Nanobody design against Aquitalea magnusonii thioredoxin 1

The starting design was a 118-residue nanobody that sat against a helix and neighboring loops of thioredoxin 1 from Aquitalea magnusonii. All structures and effects here were predicted, and none came from binding measurements.

Target sequence: MAFNSTFTPQDQEATAEQLASERGWLLLEFGAPWCAHCQAAQPLLAAAMQAHPQLAHRKIEDGKGRRLGRTFAVKLWPTLILLRDGQEAGRLVRPDNAAAIRQLLDQATANS

Starting nanobody: QVQLVQSGGGLVQAGGSLRLSCAASVRLNDDLIVGWYRQAPGKQRELVADIDSDGDTIYADSGKGRFTISRDNAKNTVYLQMNRLKPEDTAVYYCHAFKPDSENLHAWGQGTQVTVSS

Backbone model:
């Protein structure tokens, strides 16, 4: 199942260098468990990802002491970042509808 | 509201050094992340480095090993020391302060031009 409802444990997070060297499409989701905008976005993201069952998804906690969101210049939560071969293909900040999320993710099927 | 005033920058020959400063008008708090971004003509603004309230730093690959960010909380100032500058470092450099996930606690500095001649 592509959609991931669980934050990656901090000791299992990929480094920025590892992400830069990964091949293929990857969706990063930055946020926090207590974040209201993040909670509201979960059903929207889940719905959008039904059309992308093979898209890898990593849910990454951001905030104090967290380096990866800073590397990607994440400011507000949630932030969705689609990577292709380690390079940013697009992002959405605080998405509020599934159609916008779907439009971002459709890049991953256009060229698979 | 946080206001950031930048200083430093200018024209330097390749291989040279510059130090950028970013002074806050109010006390930097424990949750603020302060960093430097740059924007070359025709390109998107990109992260160069940032530093959190505990002194933990992040460096983009473009300046890793050549740039050092530091924070002096007593002076409410963040510095970017740029060594071994290359023409590709030419850009407008912006200081930025923010609290993660806060719409209200963020500010940009006014920008300073760094030009590295070959």
């Amino acid at each position: 199942m592509a959609f991931n409802s669980t934050f990656t444990p901090q000791d299992q997070e990929a480094t920025a260098e590892q992400l830069a060297s990964e091949r293929g499409w990857l969706l990063l989701e930055f946020g926090a468990p207590w974040c209201a905008h993040c909670q509201a976005a979960q059903p929207l993201l889940a719905a959008a990802m039904q059309a992308h069952p093979q898209l890898a998804h990593r849910k990454i906690e951001d905030g104090k002491g967290r380096r990866l969101g800073r590397t990607f210049a994440v400011k507000l939560w949630p932030t969705l970042i689609l990577l292709r071969d380690g390079q940013e293909a697009g992002r959405l900040v605080r998405p509020d509808n599934a159609a916008a999320i779907r439009q971002l993710l459709d890049q991953a099927t256009a060229n698979s | 509201q946080v206001q950031l005033v930048q200083s430093g920058g200018g024209l330097v020959q390749a291989g040279g050094s510059l130090r950028l400063s970013c002074a806050a008008s109010v006390r930097l708090n424990d949750d603020l992340i302060v960093g430097w971004y740059r924007q070359a003509p025709g390109k998107q603004r990109e992260l160069v480095a940032d530093i959190d309230s505990d002194g933990d730093t992040i460096y983009a690959d473009s300046g890793k090993g050549r740039f050092t960010i530091s924070r002096d909380n007593a002076k409410n100032t963040v510095y970017l020391q740029m060594n071994r500058l290359k023409p590709e470092d030419t850009a407008v450099y912006y200081c930025h302060a923010f609290k993660p996930d806060s719409e209200n606690l963020h500010a940009w500095g006014q920008g300073t031009q760094v030009t590295v001649s070959s």

Numbering runs sequentially along each chain rather than by an antibody scheme. In CDR2, the binder's Asp50, Asp52 and Asp56 formed salt bridges with the target's Arg70, and Asp56 also paired with Arg67. CDR3 lay across the target's Gly63, Lys75, Trp77 and Arg94. Below, swaps always refer to the binder, and the parent sequence is the best design up to that point.

The first trial was I58V+E103P. Ile58 had packed against the target's Arg67, Arg70 and Thr71, and Glu103 had formed a salt bridge with its Arg94. The change seemed to help predicted binding and was kept. Val58 held the same contacts, while Pro103 rested on the target's Leu76. Proline may have stiffened CDR3 enough to offset the lost charge pair, though neither swap was tested alone.

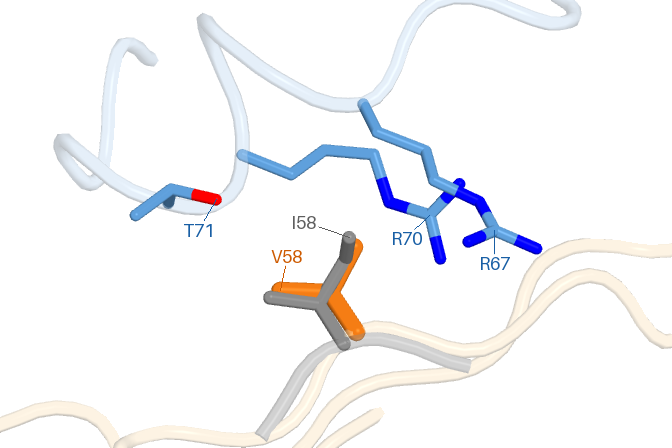
I58V beside the target's Arg67, Arg70 and Thr71, with the old side chain gray, the new one orange and target residues blue. The close-ups each come from a single predicted structure, whose polar contacts are dashed; the text goes by what most predictions agree on, which may be fewer bonds.

In H96N+N104D, His96 had leaned on the target's Lys75, and Asn104 had no steady contact. This binder was predicted to outbind the parent sequence and replaced it. Asn96 hydrogen-bonded to Lys75, and the binder's His106 settled against the same lysine. Asp104 stayed clear of the target, so the amide may have supplied a useful acceptor, or the added negative charge may have suited this basic surface.

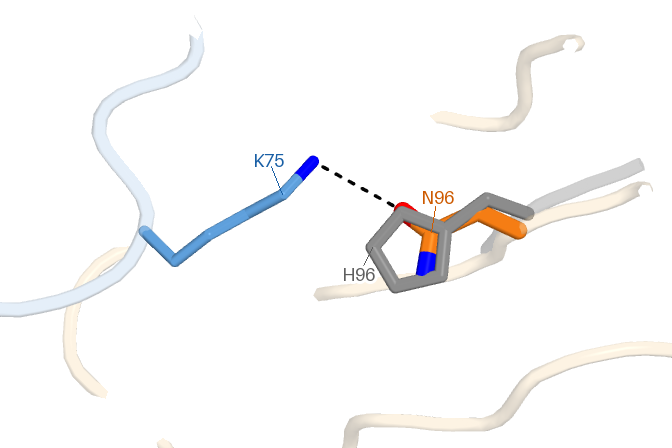
H96N beside the target's Lys75.

Next came I51Y+P100I+P103D. Ile51 had grazed the target's Arg70, Pro100 had touched Gly63 and Trp77, and Pro103 had touched Leu76. The computed effect on binding was strongly unfavorable, and the swaps were dropped. Ile100 additionally reached Arg70 and Asp103 paired with Arg94, but the binder's Asp52 and Asp56 lost salt bridges to Arg70 and Arg67, respectively. Tyr51 made no steady contact, and its bulk may have distorted CDR2.

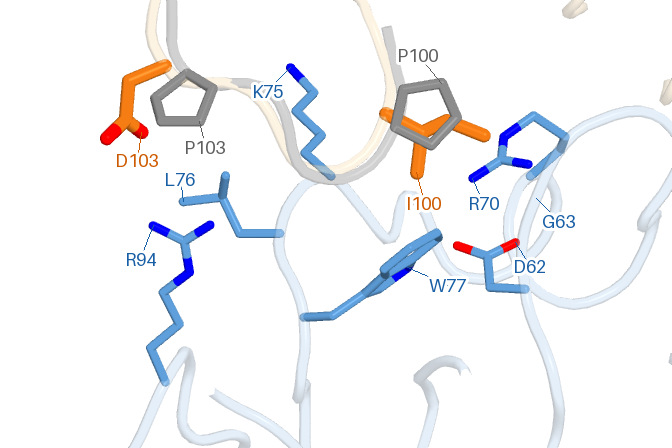
P100I and P103D among the target's Gly63, Arg70, Leu76, Trp77 and Arg94.

F98W+P100F+H106N replaced Phe98 and His106, both against the target's Lys75, and Pro100, against Gly63 and Trp77. The variant showed improved predicted binding and became the parent sequence. Trp98 spanned Arg70 and Lys75, Phe100 extended its packing to Asp62 and Arg70, and Asn106 hydrogen-bonded to Lys75, although the binder's Tyr37 lost its own bond there. Aromatic faces suit long cationic side chains, which may explain the gain, but the credit belonged to the set.

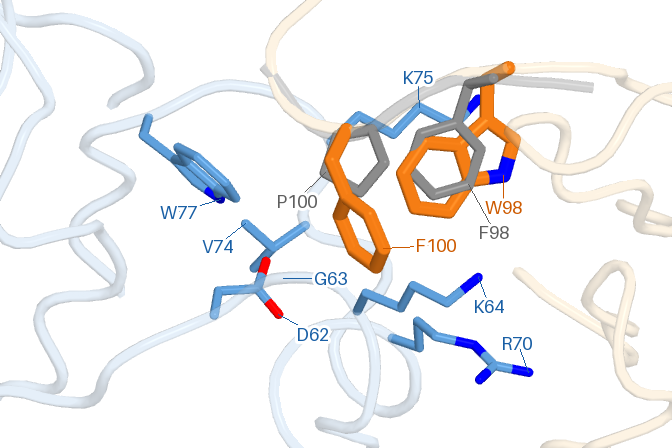
P100F and F98W near the target's Asp62, Gly63, Arg70, Lys75 and Trp77.

W98D+D101Q was evaluated next. Trp98 had bridged the target's Arg70 and Lys75, while Asp101 had bonded to the backbone of Lys75 and Trp77, packed on Trp77 and paired with Arg94. The result was predicted to bind far more loosely and was discarded. Asp98 formed a salt bridge with Lys75 but no longer reached Arg70. Gln101 lost the backbone bonds and had only a hydrogen bond in place of the Arg94 salt bridge. Either swap could have loosened CDR3.

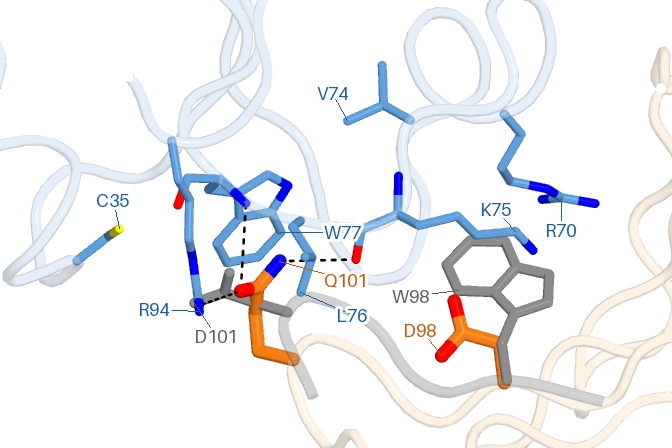
D101Q and W98D near the target's Arg70, Lys75, Trp77 and Arg94.

N96Y+F100D removed the Asn96 hydrogen bond to the target's Lys75 and the Phe100 ring from Asp62, Gly63, Arg70 and Trp77. Carrying these swaps, the modelled complex appeared far less stable, and they were rejected. No reliable binding arrangement emerged, so new contacts could not be read. Asp100 might have been repelled by the target's Asp62, or Tyr96 might have crowded Lys75.

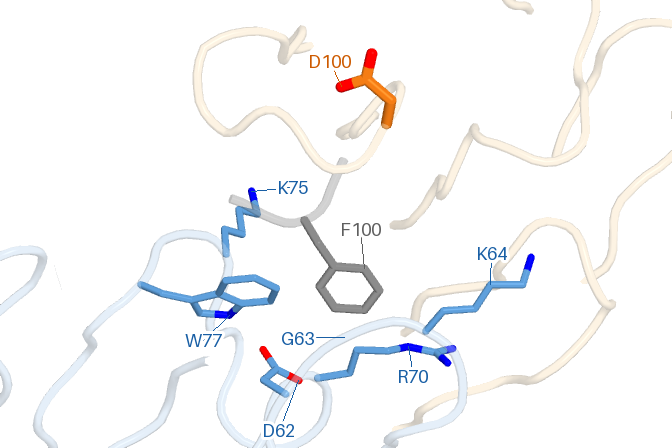
F100D, laid onto the earlier design's pose, near the target's Asp62, Gly63, Arg70 and Trp77.

V58I+N106H restored the starting residues where Val58 had packed on the target's Arg67, Arg70 and Thr71 and Asn106 had bonded to Lys75. The change seemed to hurt predicted binding and was not kept. Ile58 touched the same residues, and His106 lay against Lys75 and Leu76 without the hydrogen bond. Losing that bond may have mattered, but the binder's Tyr37 regained one to Lys75, so the contacts gave no clear answer.

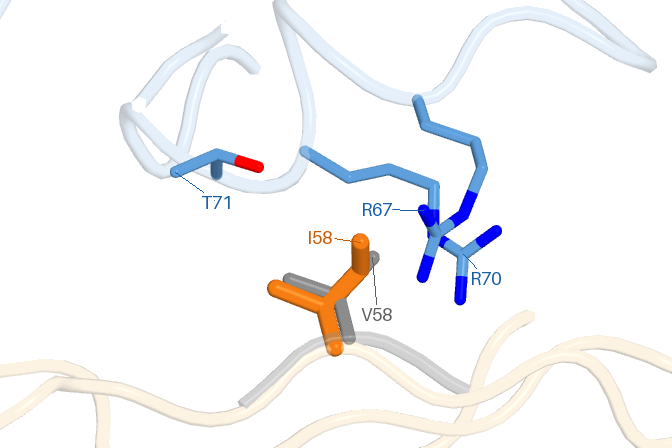
V58I beside the target's Arg67, Arg70 and Thr71.

W98D was then tried alone, removing the indole that lay on the target's Arg70 and Lys75. This binder was predicted to fall far short of the parent sequence, which stayed. Asp98 again paired with Lys75, but the binder's Phe100 left Arg70, Val58 left Thr71, and Asn106 lost its bond to Lys75. The ring apparently supported neighboring contacts in a way that a salt bridge could not.

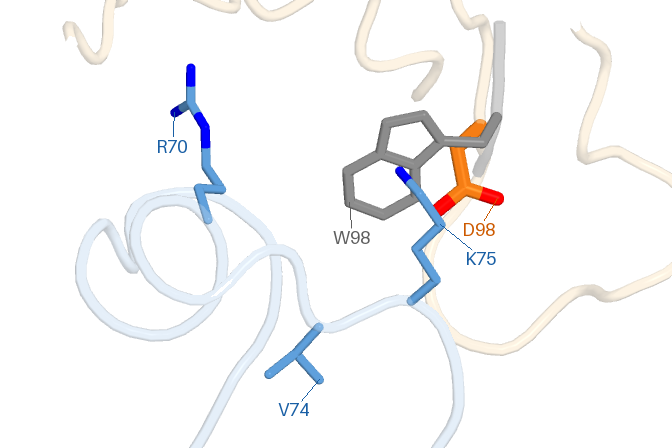
W98D near the target's Arg70, Val74 and Lys75.

L105F altered a CDR3 residue with no steady target contact. Its computed effect on binding was about neutral, and Leu105 was retained. Phe105 also stayed off the target, which probably explained the result, although the binder's Pro103 now touched the target's Arg94.

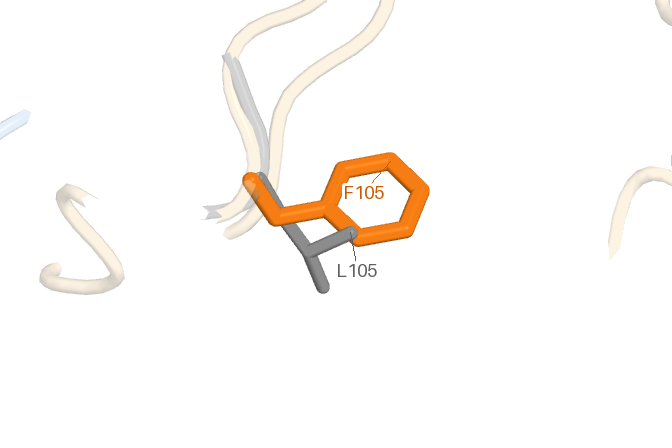
L105F, with no target residue close enough to be drawn.

F100Y added a hydroxyl to the ring touching the target's Asp62, Gly63, Arg70 and Trp77. The variant showed essentially unchanged predicted binding, so Phe100 stayed. Tyr100 kept that packing and hydrogen-bonded to the Gly63 backbone. The new bond may only have repaid the cost of taking the hydroxyl out of water.

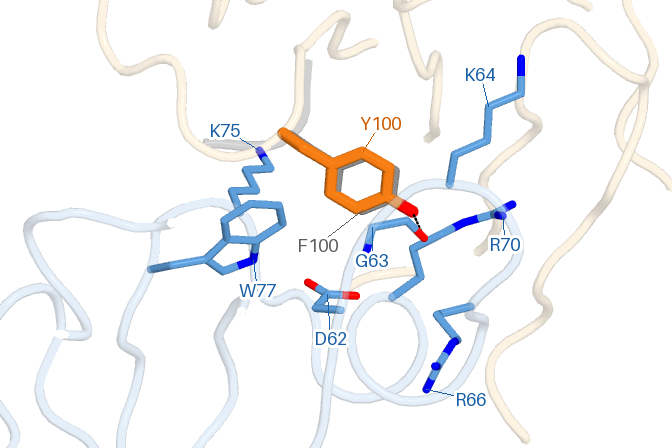
F100Y among the target's Asp62, Gly63, Arg70 and Trp77.

D56E lengthened an acid that had paired with the target's Arg67 and Arg70 and made a backbone hydrogen bond with Arg70. The resulting binder was predicted to be about as tight as the parent sequence and was not adopted. Glu56 kept the Arg67 pairing and the backbone bond but lost the Arg70 salt bridge, perhaps tolerable because other CDR2 acids served that arginine.

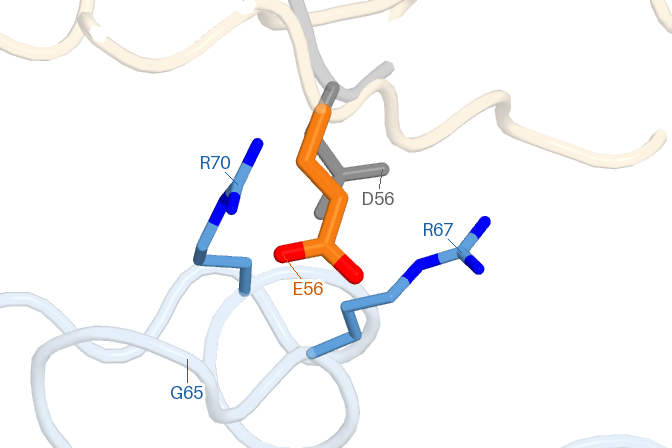
D56E near the target's Gly65, Arg67 and Arg70.

In T57I+V58D, Thr57 had only brushed the target's Arg67 and Arg70, whereas Val58 had packed against both and Thr71. With these swaps the modelled complex appeared far less stable, and they were dropped. Both new residues made only marginal contact, and the binder's Asp56 lost its salt bridges and backbone bond. Removing the nonpolar contact at 58 may have unseated CDR2, though Ile57 could have contributed.

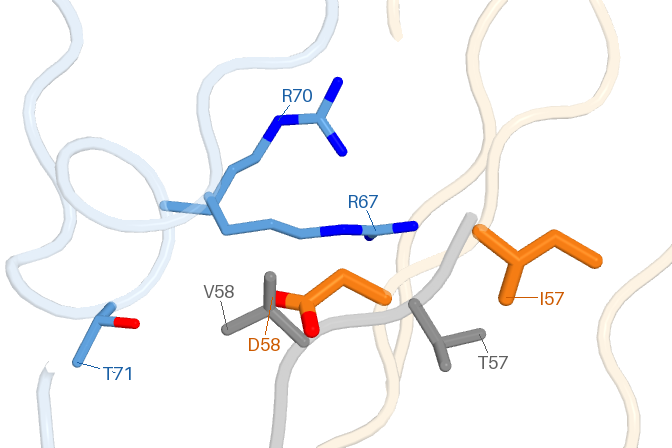
V58D and T57I near the target's Arg67, Arg70 and Thr71.

I33V shortened a CDR1 side chain that by then scarcely reached the target's Arg70. The change seemed to do nothing to predicted binding, and Ile33 remained. Val33 was equally peripheral, so there was probably little to gain or lose.

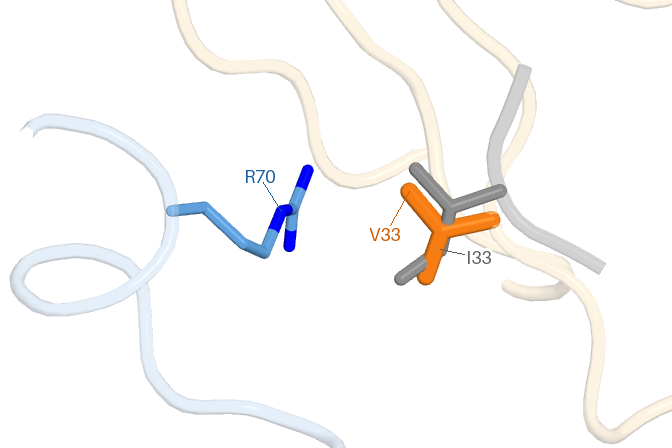
I33V near the target's Arg70.

D56S+V58E replaced the acid paired with the target's Arg67 and Arg70 and the valine packed on those residues and Thr71. This binder was predicted to underperform the parent sequence by a wide margin and was discarded. Ser56 had no steady contact, and Glu58 formed a salt bridge with Arg67 but lost the packing. Relocating the charge apparently could not replace an acid and a hydrophobic residue working side by side.

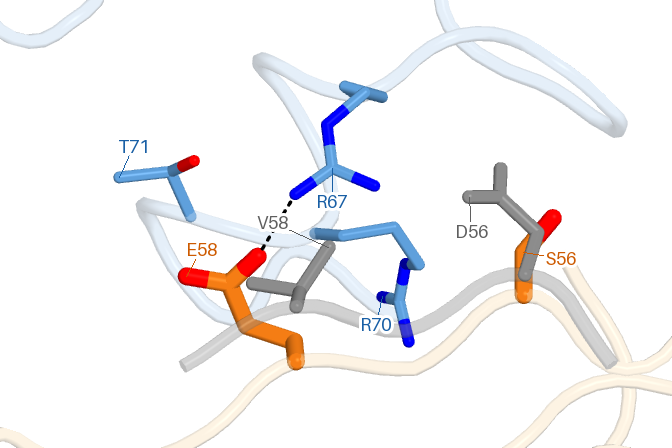
V58E and D56S near the target's Arg67, Arg70 and Thr71.

In D50F+S53Y+T57Q, Asp50 had packed and paired with the target's Arg70, Ser53 had grazed Lys64, and Thr57 had grazed Arg67 and Arg70. The computed effect on binding was strongly unfavorable, and the set was rejected. The variant could not be placed on the target with confidence. Loss of the Asp50 charge and added bulk in CDR2 were both plausible causes.

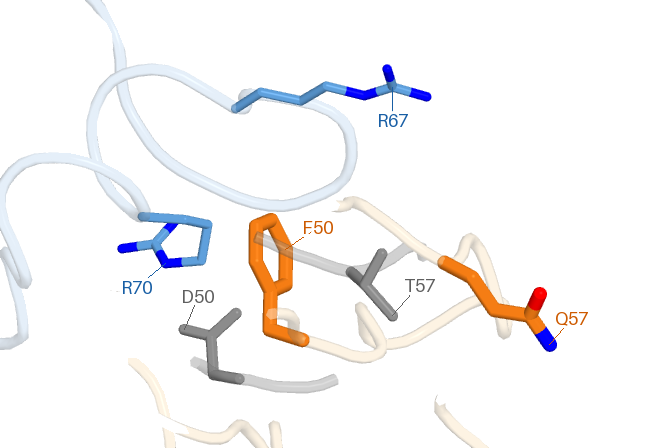
D50F and T57Q near the target's Arg67 and Arg70.

D50L+W98F changed Asp50, a salt-bridge partner of the target's Arg70, and Trp98, which spanned Arg70 and Lys75. The variant showed greatly reduced predicted binding and was dropped. Leu50 hardly reached Arg70, Phe98 packed only on Lys75, and the binder's Asp52 and Asp56 lost salt bridges to Arg70 and Arg67, respectively. Earlier designs had held those bridges with Phe98, so Leu50 was the likelier cause, though it was not isolated.

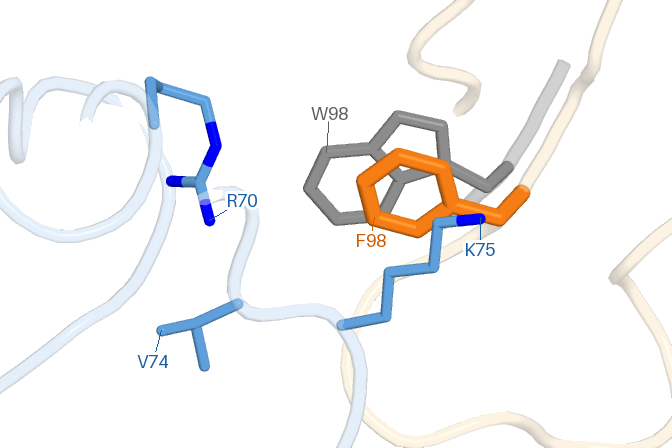
W98F near the target's Arg70, Val74 and Lys75.

K99V replaced a CDR3 lysine that had only skimmed the target's Lys75. The resulting binder was predicted to be tighter than the parent sequence and was kept. Val99 was just as marginal, so contacts did not explain the gain. Removing a positive charge near a basic surface, or restraining the loop with a branched side chain, may have helped.

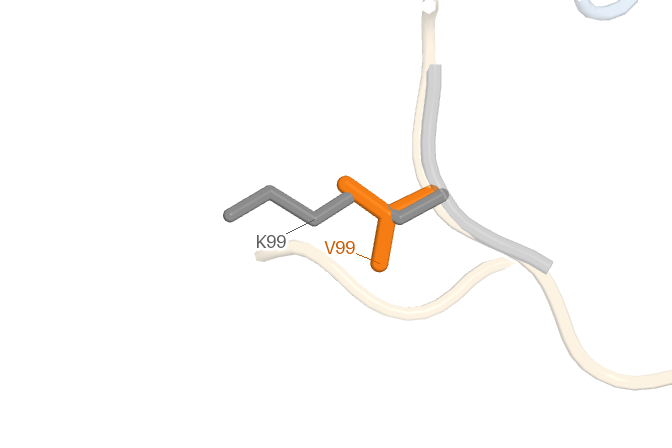
K99V, with no target residue close enough to be drawn.

The best design overall carried I58V+H96N+F98W+K99V+P100F+E103P+N104D+H106N. It was predicted to bind far better than the start, with a confidently modelled interface in which the binder's Asp30, Ser53 and Asp54 also engaged the target's Lys64.

Final nanobody: QVQLVQSGGGLVQAGGSLRLSCAASVRLNDDLIVGWYRQAPGKQRELVADIDSDGDTVYADSGKGRFTISRDNAKNTVYLQMNRLKPEDTAVYYCNAWVFDSPDLNAWGQGTQVTVSS

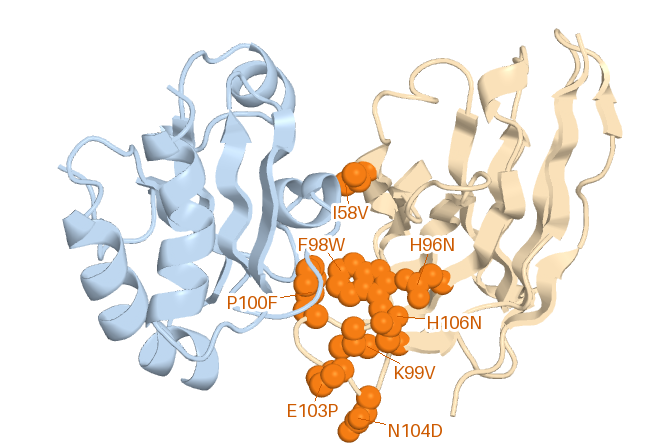
The final complex, with the target pale blue, the binder pale orange and side chains that differ from the start as orange spheres.

Against this target, the predictions favored acids at binder positions 50, 52 and 56 facing the target's Arg70 and Arg67, with Asp or Glu at 56 and a compact hydrophobic residue at 58. In CDR3 they favored Trp98 across the target's Arg70 and Lys75, Phe or Tyr at 100 against Gly63 and Trp77, and Val over Lys at 99. The best design also kept Asp101 against the target's backbone and Arg94, Pro103 on Leu76, and asparagines at 96 and 106 bonding to Lys75, though none of these was tested alone. The predictions argued against nonpolar replacements for Asp50 and against trading packing for charge at 58, 98 or 100: even on this basic surface, a new salt bridge did not make up for a lost ring or hydrophobic contact.